The target is the SSCRP protein from Ceratocystis.

Target sequence: MKFSLASTLLAAVAAVSAAPSKQLDDRSTPAELTFRFHAAAAQYDLSFPADGQFHETGNTELNVNLIDTPGINAMSQCEFKTNGAMALAPTLDTSGNPQVAVGPPQPIIAVKCWGSCVPIYGDCFINGVPQGACCSGYCAANKCRPFQVSVTY

Starting minibinder: QPYRDIIALDEDGNYLDEFRVQGDGLSPEVAAALRAQIAALLKEARAEGIDEIYLIEEVRDDADVVTLRGRLRARLDEDDRLVTEPAPLPSN

The two are predicted to dock like this:
């Protein structure tokens, strides 16, 4: 099992970009997201719909290094606009909530997100049938689980 | 916006995580950040008994076409510093 193909994860990575949640297909209203953008000693929030449109942060001064991204799988379902190039990595806060690390620290000009995701402890599989991407990005034992990564810069 | 995804797999090919480089070029600062992010994954993977991972670079263009550009083997050395090397394709 473990070595087998979970396997499926390789295919799922490719498919995740194309497979939004099917569990609640009557949800036509975009999810409302609130992200928190962290700089060294300051932070700001942005609330915006996951409607596939860029929403400006209005903050071009703070050098953001970490973003709290609850309610969506930001690595697969969002795009962040910046003036400089950056590396993005998923991580978790100490409570298991999803985050995206940004390097090097720099202002985030805008963000857009789309789709929905299965919440932590929701079913990512039911009787072998996939239910959609986990908001955490981590599906294990048919449930979406917190993914813990130790961040060292 | 052009970007590149770095997909991390264990030795059996199971998905572990992914990283994204967004924007043009790979400045020394972006490269250092990416290497630090990969090292952090390796530290967490060590707790699960995984000492070595494979990194696959995927490039996505404006037409959403994904192209595989390289495969690296990655691990931590004795000082927890990232070591990478090319991972050759099976040749036989």
């Amino acid at each position: 099992m473990k070595f087998s193909l979970a396997s499926t994860l390789l295919a799922a990575v490719a498919a995740v970009s194309a497979a939004p949640s099917k569990q609640l297909d009557d949800r036509s209203t975009p999810a409302e997201l609130t992200f928190r953008f962290h700089a060294a000693a300051a932070q700001y929030d942005l609330s915006f719909p996951a409607d596939g449109q860029f929403h400006e942060t209005g903050n071009t001064e703070l050098n953001v290094n970490l973003i709290d991204t609850p309610g969506i799988n930001a690595m697969s379902q969002c795009e962040f606009k910046t003036n400089g190039a950056m590396a993005l990595a998923p991580t978790l806060d100490t409570s298991g909530n999803p985050q995206v690390a940004v390097g090097p620290p720099q202002p985030i000009i805008a963000v857009k997100c789309w789709g929905s995701c299965v919440p932590i402890y929701g079913d990512c599989f039911i009787n072998g049938v996939p239910q959609g991407a986990c908001c955490s990005g981590y599906c294990a034992a048919n449930k979406c689980r917190p993914f813990q990564v130790s961040v060292t810069y | 916006q052009p970007y590149r995804d770095i997909i991390a797999l264990d030795e059996d090919g199971n998905y572990l995580d992914e990283f994204r480089v967004q924007g043009d070029g790979l400045s020394p600062e972006v490269a250092a950040a990416l290497r630090a992010q990969i090292a952090a994954l390796l530290k967490e993977a060590r707790a699960e008994g995984i000492d070595e991972i494979y990194l696959i670079e995927e490039v996505r263009d404006d037409a959403d076409v994904v192209t595989l550009r390289g495969r690296l083997r990655a691990r931590l050395d004795e000082d927890d510093r990232l070591v990478t090397e090319p991972a050759p394709l099976p040749s036989n």

Nothing here is measured: every structure and every effect on binding is a computed prediction.

Does the candidate carrying Q1H, Q37F and E44I bind the target better than the starting design, the first incumbent?

Prediction: No, binding is expected to fall. In the incumbent's first helix, Q37 hydrogen-bonds to the backbone of target A87 and rests against A87 and A89, while binder E44 meets target V149. Binder Q1 only grazes the target. The candidate cannot be placed reliably, and no single edit can be blamed.

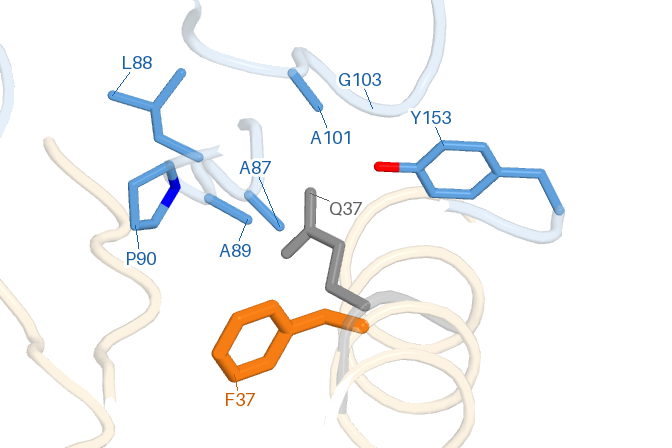
Q37F is overlaid on the incumbent's pose near target A87 and A89, with the old side chain gray, the new one orange and target residues blue. In every panel, a dashed line is a polar contact in that particular model; the text counts only contacts that most of the models share.

Thinking about L34I for the binder. Worth it?

Prediction: Probably not; binding is predicted to drop. Binder L34, in the first helix, just brushes target A87, yet the candidate has no dependable pose. Isoleucine branches close to the backbone and may suit this helix less well.

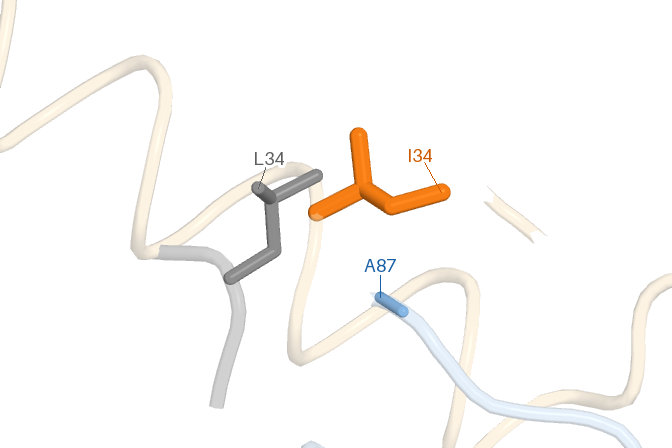
L34I is shown beside target A87.

Statement: D17N, R20A and Q22L together would impair recognition of the target. True?

Prediction: True, modelled recognition suffers. These positions lie on the binder's second strand, where D17 touches target P90, and R20 and Q22 pair backbone to backbone with target L88 and M86. Their side chains also hydrogen-bond to the target backbone, R20 at M75 and Q22 at F80. Alanine and leucine side chains cannot do that, which may be why no clear pose emerges.

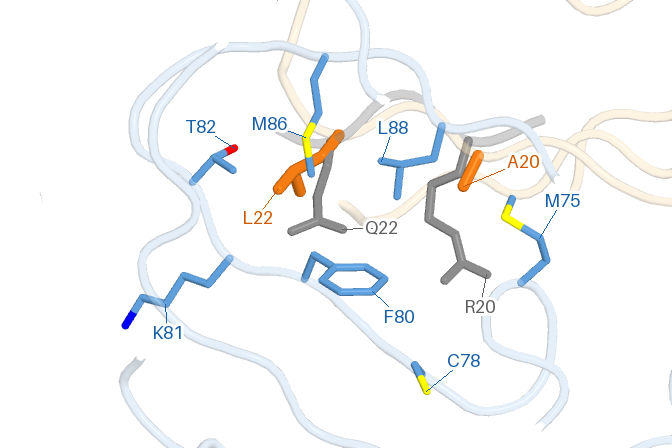
Q22L and R20A appear with target M75, F80, M86 and L88.

Does E44Y improve binding, or is it a liability?

Prediction: It is a predicted liability. Binder E44 lies against target V149. Tyrosine might seem a good neighbour for valine, but the candidate's placement becomes uncertain, and the contacts do not say why.

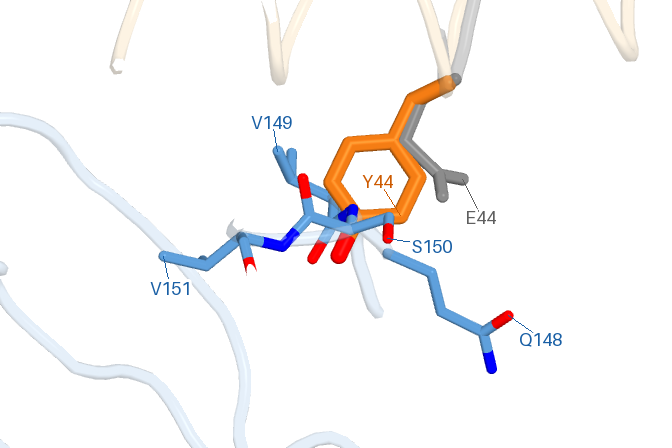
E44Y is overlaid on the incumbent's pose near target Q148, V149 and S150.

Does combining D17T, Q22V and V30K enhance binding to the target?

Prediction: No, it reduces computed binding. Valine cannot reproduce the hydrogen bond from binder Q22 to target F80, and lysine brings a charge to where binder V30 nestles among target A85, M86 and P104. Either could explain the lack of a reliable pose, as could the edit beside target P90.

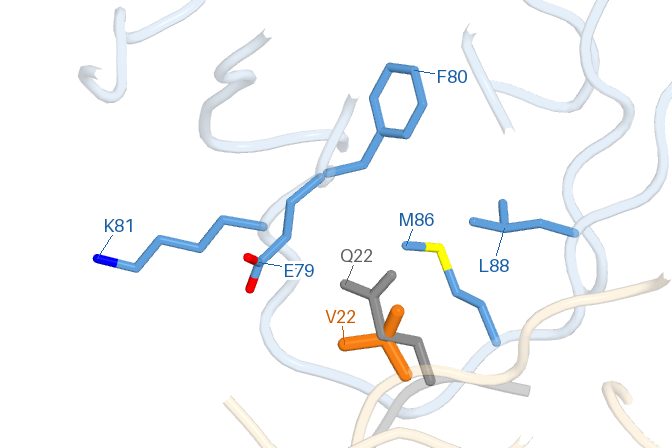
Q22V is overlaid on the incumbent's pose beside target F80 and M86.

Would D12P be worth making in the binder?

Prediction: Not for binding; little change is expected. This binder loop position has no lasting contact with the target as aspartate or proline. The pose moves and binder R20 stops leaning on target M75, at no evident cost. The incumbent stays.

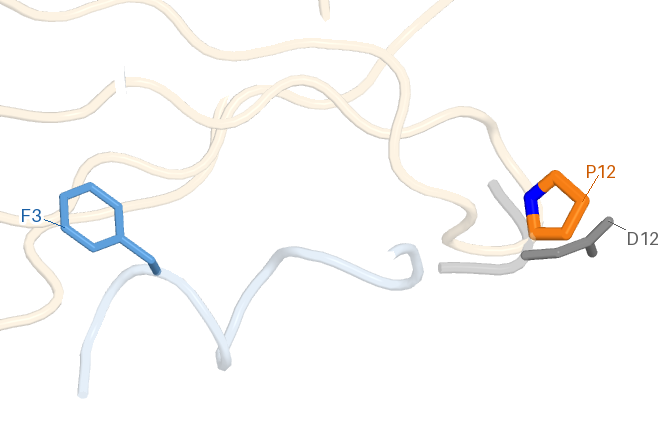
D12P is shown with target F3.

Statement: Q1G, Y15F and Q37R would impair recognition. True?

Prediction: True, recognition is predicted to weaken. Binder loop residues Q1 and Y15 only skim the target, the former at E79 and T82, the latter at G137. Binder Q37 is more closely engaged, so its replacement is a natural suspect, but this candidate neither isolates that edit nor yields a trustworthy pose.

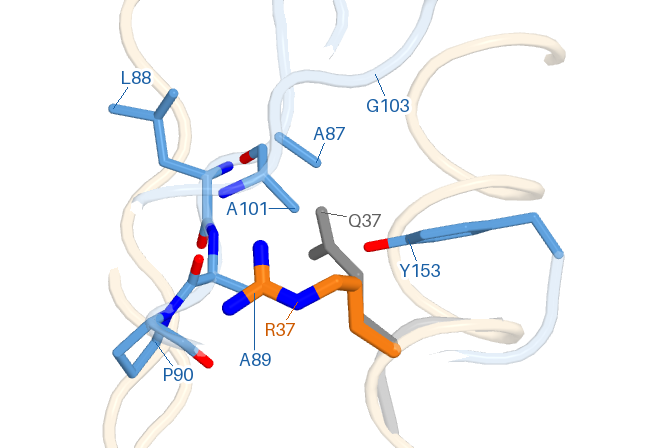
Q37R is overlaid on the incumbent's pose near target A87, A89 and G103.

Is E18D a help to binding, or a liability?

Prediction: Neither; it is computed to be about neutral. Binder E18, on the second strand, rests on target M75. In a shifted pose the shorter aspartate only grazes target M75, A89 and P90, suggesting that the original contact contributes little. The edit is not kept.

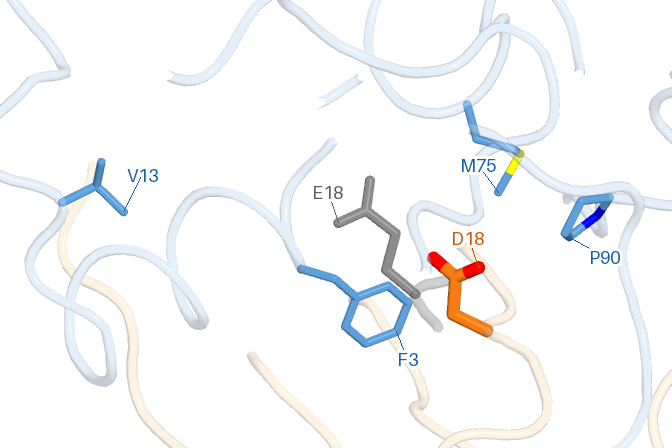
E18D appears with target M75 and P90.

Does Q37R alone enhance binding to the target?

Prediction: No, predicted binding declines. The edit is enough by itself to leave the binder without a convincing pose. Arginine is probably too long, or too charged, for the spot glutamine occupies against the small, nonpolar target residues A87 and A89.

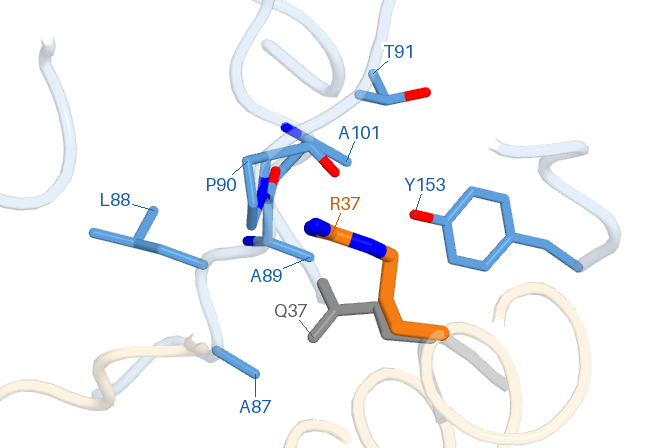
Q37R is overlaid on the incumbent's pose beside target A87, A89 and T91.

Thinking about D17I. Worth it?

Prediction: Probably not; weaker binding is expected. Binder D17 sits against target P90. Isoleucine could in principle suit a proline ring, but no reliable complex emerges, so the contacts leave this loss unexplained.

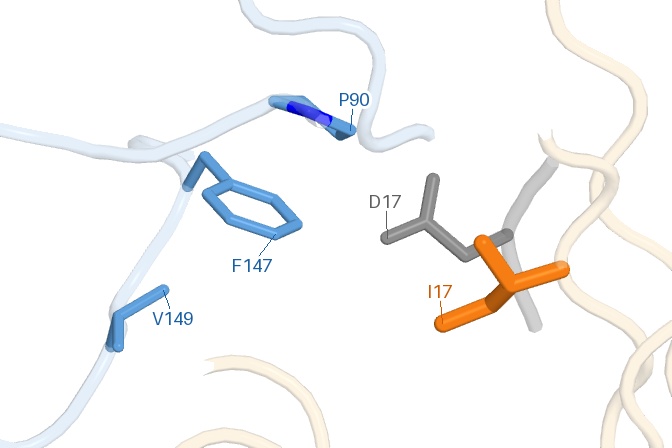
D17I is shown near target P90, F147 and V149.

Statement: R20E, L34Q and A36E would impair recognition of the target. True?

Prediction: True, computed recognition worsens. Glutamate reverses the charge of binder R20 and cannot donate its hydrogen bond to the backbone of target M75. In the binder's helix, L34Q puts a polar group near target A87, while A36 has no regular contact to lose. The pose is uncertain, and the effects cannot be separated.

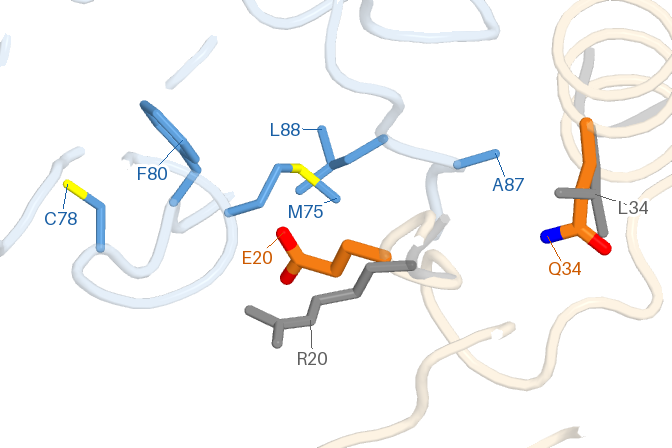
R20E and L34Q are overlaid on the incumbent's pose near target M75, A87 and L88.

Does L41F improve binding, or is it a liability?

Prediction: It improves predicted binding, and the candidate becomes the incumbent. Neither leucine nor phenylalanine at this position in the binder's first helix keeps a contact with the target, so direct contacts do not explain the gain. The pose does move, perhaps because the larger ring alters how the helix sits.

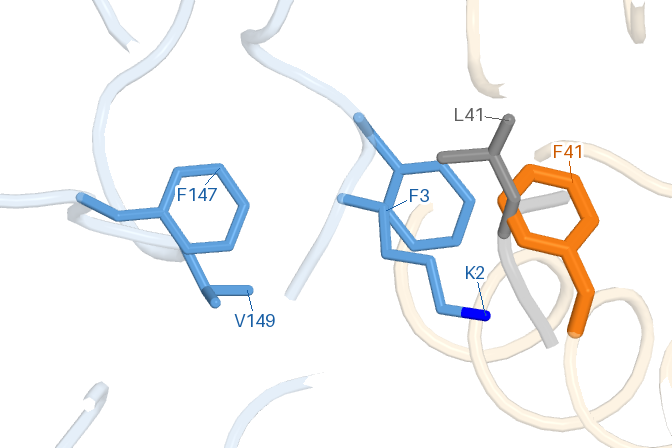
L41F appears with target K2, F3, F147 and V149.

Does adding E18I enhance binding to the target?

Prediction: Yes, a large gain is predicted, and E18I joins L41F in the incumbent. Before the edit, binder E18 only brushes target M75 and P90; isoleucine settles against P90. A nonpolar, strand-favouring residue plausibly suits this surface better than either glutamate or aspartate. As the pose adjusts, binder Q1 also gains hydrogen bonds to target E79 and the backbone of T82.

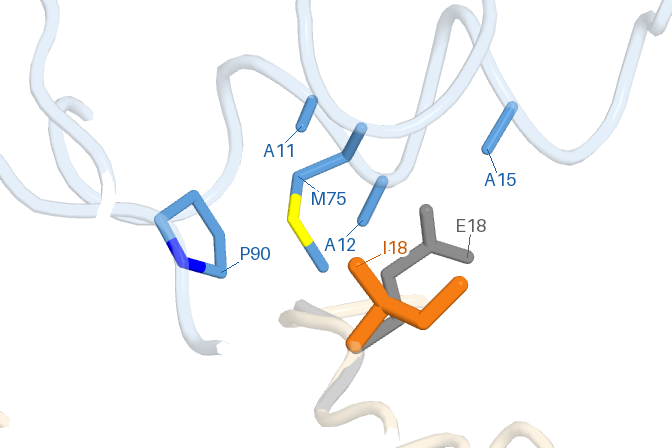
E18I is shown near target M75 and P90, with the previous binder overlaid on the new pose.

What about Q37A for the binder? Is it worth it?

Prediction: Probably not; binding is predicted to fall sharply. Alanine gives up the hydrogen bond to target A87 and hardly reaches A89. In the altered pose, binder R20 stops resting on target M75 and L88, and binder Q1 loses its bond to target E79. New contacts from binder D17, I18 and V30 do not compensate. Since arginine also fares poorly, the position seems to favour glutamine's intermediate size and neutral amide.

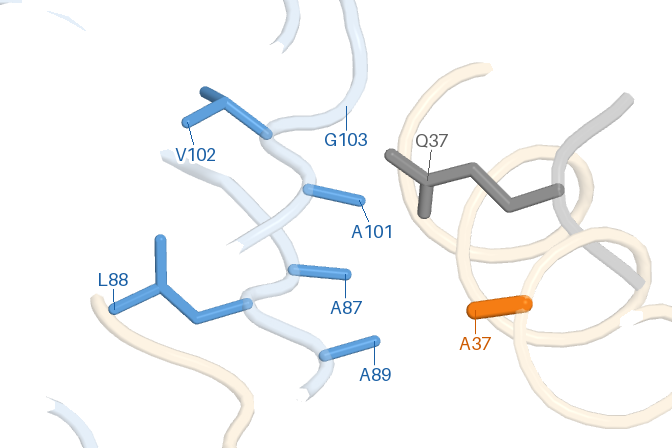
Q37A appears beside target A87, L88 and A89.

Statement: A33F, E48R and V66S would impair recognition. True?

Prediction: Not true; recognition is predicted to improve, and all three edits enter the incumbent. In the binder's first helix, A33 meets only target G103, whereas F33 spreads across A87, A101, V102 and G103, a mostly small-residue patch that plausibly welcomes a flat ring. Binder position 48 exchanges target L5 for F147, and position 66, on the fourth strand, still has no lasting contact.

The pose shifts too. Binder D17 and F19 reach target P90, and binder R20 gains a hydrogen bond to the backbone of target C78. Lost are the bonds from binder Q1 and Q37 to target E79 and A87, and the contact of binder V30 with target A85. No one edit can be given the credit.

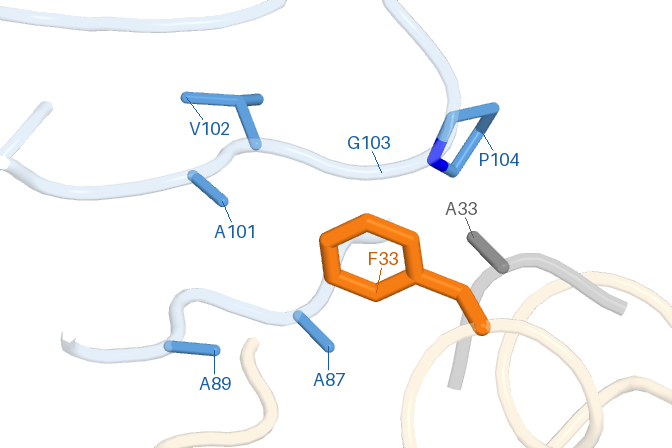
A33F is shown with target A87, A101, V102 and G103.

Does E52A help binding, or hurt it?

Prediction: Neither; modelled binding is about level. This binder loop position holds no stable target contact before or after. A change of pose brings binder N14 against target A140 and binder Y15 against target G137, with a backbone bond to target C139, yet these additions bring no clear benefit. The incumbent stands.

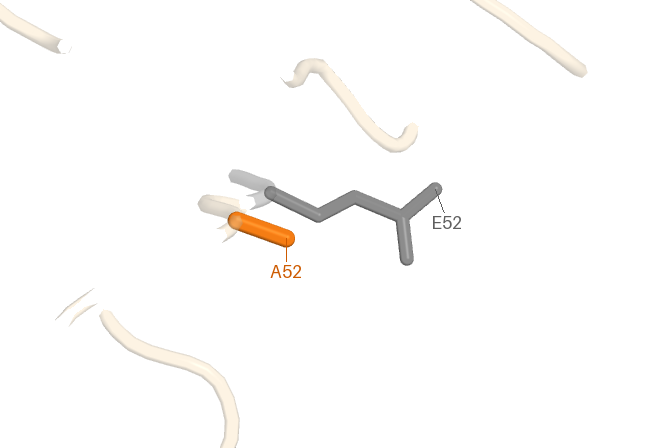
E52A is shown with no target residue near enough to draw.

Does the candidate with F19V, Q22M and E29Q bind the target better?

Prediction: No, computed binding is far weaker. Binder F19 spans target A89 and P90, but valine reaches only A89. Binder M22 keeps the backbone pairing with target M86 but lacks the amide that bonds to F80. Binder Q29 still touches target P104, while binder R20 loses its bond to target C78 and its packing against L88. The losses along the strand are the likely cause, though the edits are not tested separately.

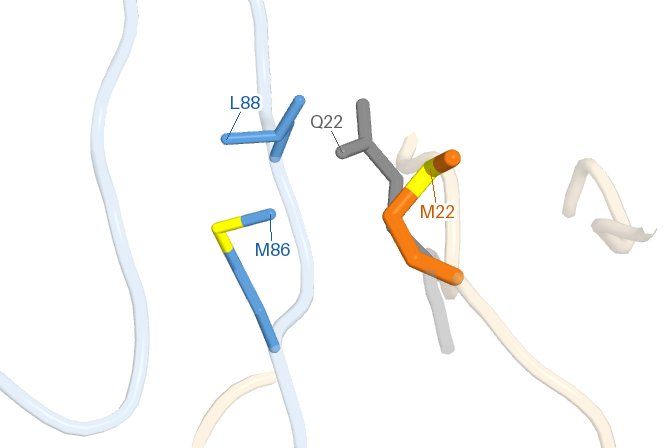
Q22M appears near target M86 and L88, with the incumbent overlaid on the new pose.

Thinking about R20M for the binder. Worth it?

Prediction: Probably not; a large drop in binding is expected. Methionine preserves both backbone pairing and side-chain contact with target L88, but forfeits arginine's hydrogen bonds to the backbone of target M75 and C78. Binder Q22 also loses its bond to target F80 as the pose moves, and a new bond from binder Y3 to target E79 does not make up for it. Arginine's polar tip appears to be what matters.

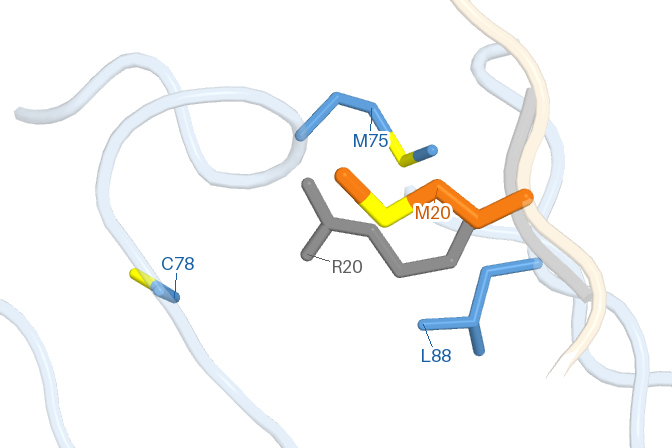
R20M is shown beside target M75, C78 and L88.

Which design comes out best overall?

Prediction: The incumbent carrying E18I, A33F, L41F, E48R and V66S. It is predicted to bind far better than the starting design, and its interface is modelled with confidence.

Final sequence: QPYRDIIALDEDGNYLDIFRVQGDGLSPEVAAFLRAQIAAFLKEARARGIDEIYLIEEVRDDADVSTLRGRLRARLDEDDRLVTEPAPLPSN

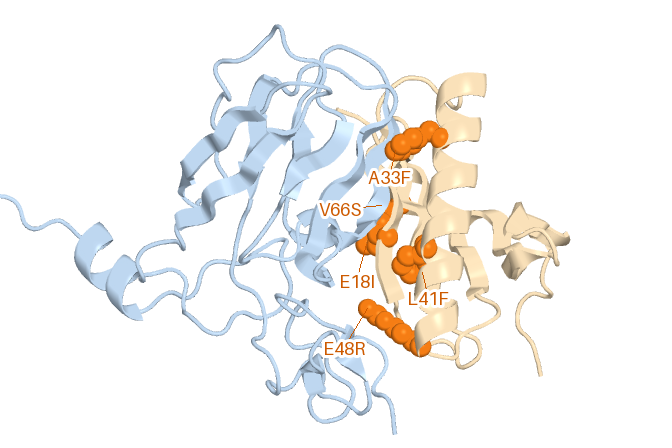
The whole final complex is shown with the target pale blue, the binder pale orange and the side chains that differ from the start as orange spheres.

What does this target want from a binder?

The predictions favour a binder strand that pairs with the target backbone at M86 and L88, with side chains that add hydrogen bonds of their own: arginine at 20 for target M75 and C78, and glutamine at 22 for target F80. Near target A89 and P90, they favour keeping binder D17 and F19. Isoleucine is strongly preferred to an acidic residue at binder position 18, although its contact with target P90 is not a steady feature of the final complex.

On the binder's helix, they favour V30 against target M86, L34 against target A87 and Q37 against target A89. Phenylalanine at 41 helps, apparently indirectly. Binder F33, covering target A87 and A101 to G103, and binder R48, beside target F147, are supported only as a set with V66S.

The predictions argue against trading the binder's hydrogen-bonding side chains at 20 and 22 for nonpolar ones, with the cleaner evidence at 20. They also disfavour alanine or arginine at 37, isoleucine at 17 or 34, and tyrosine at 44.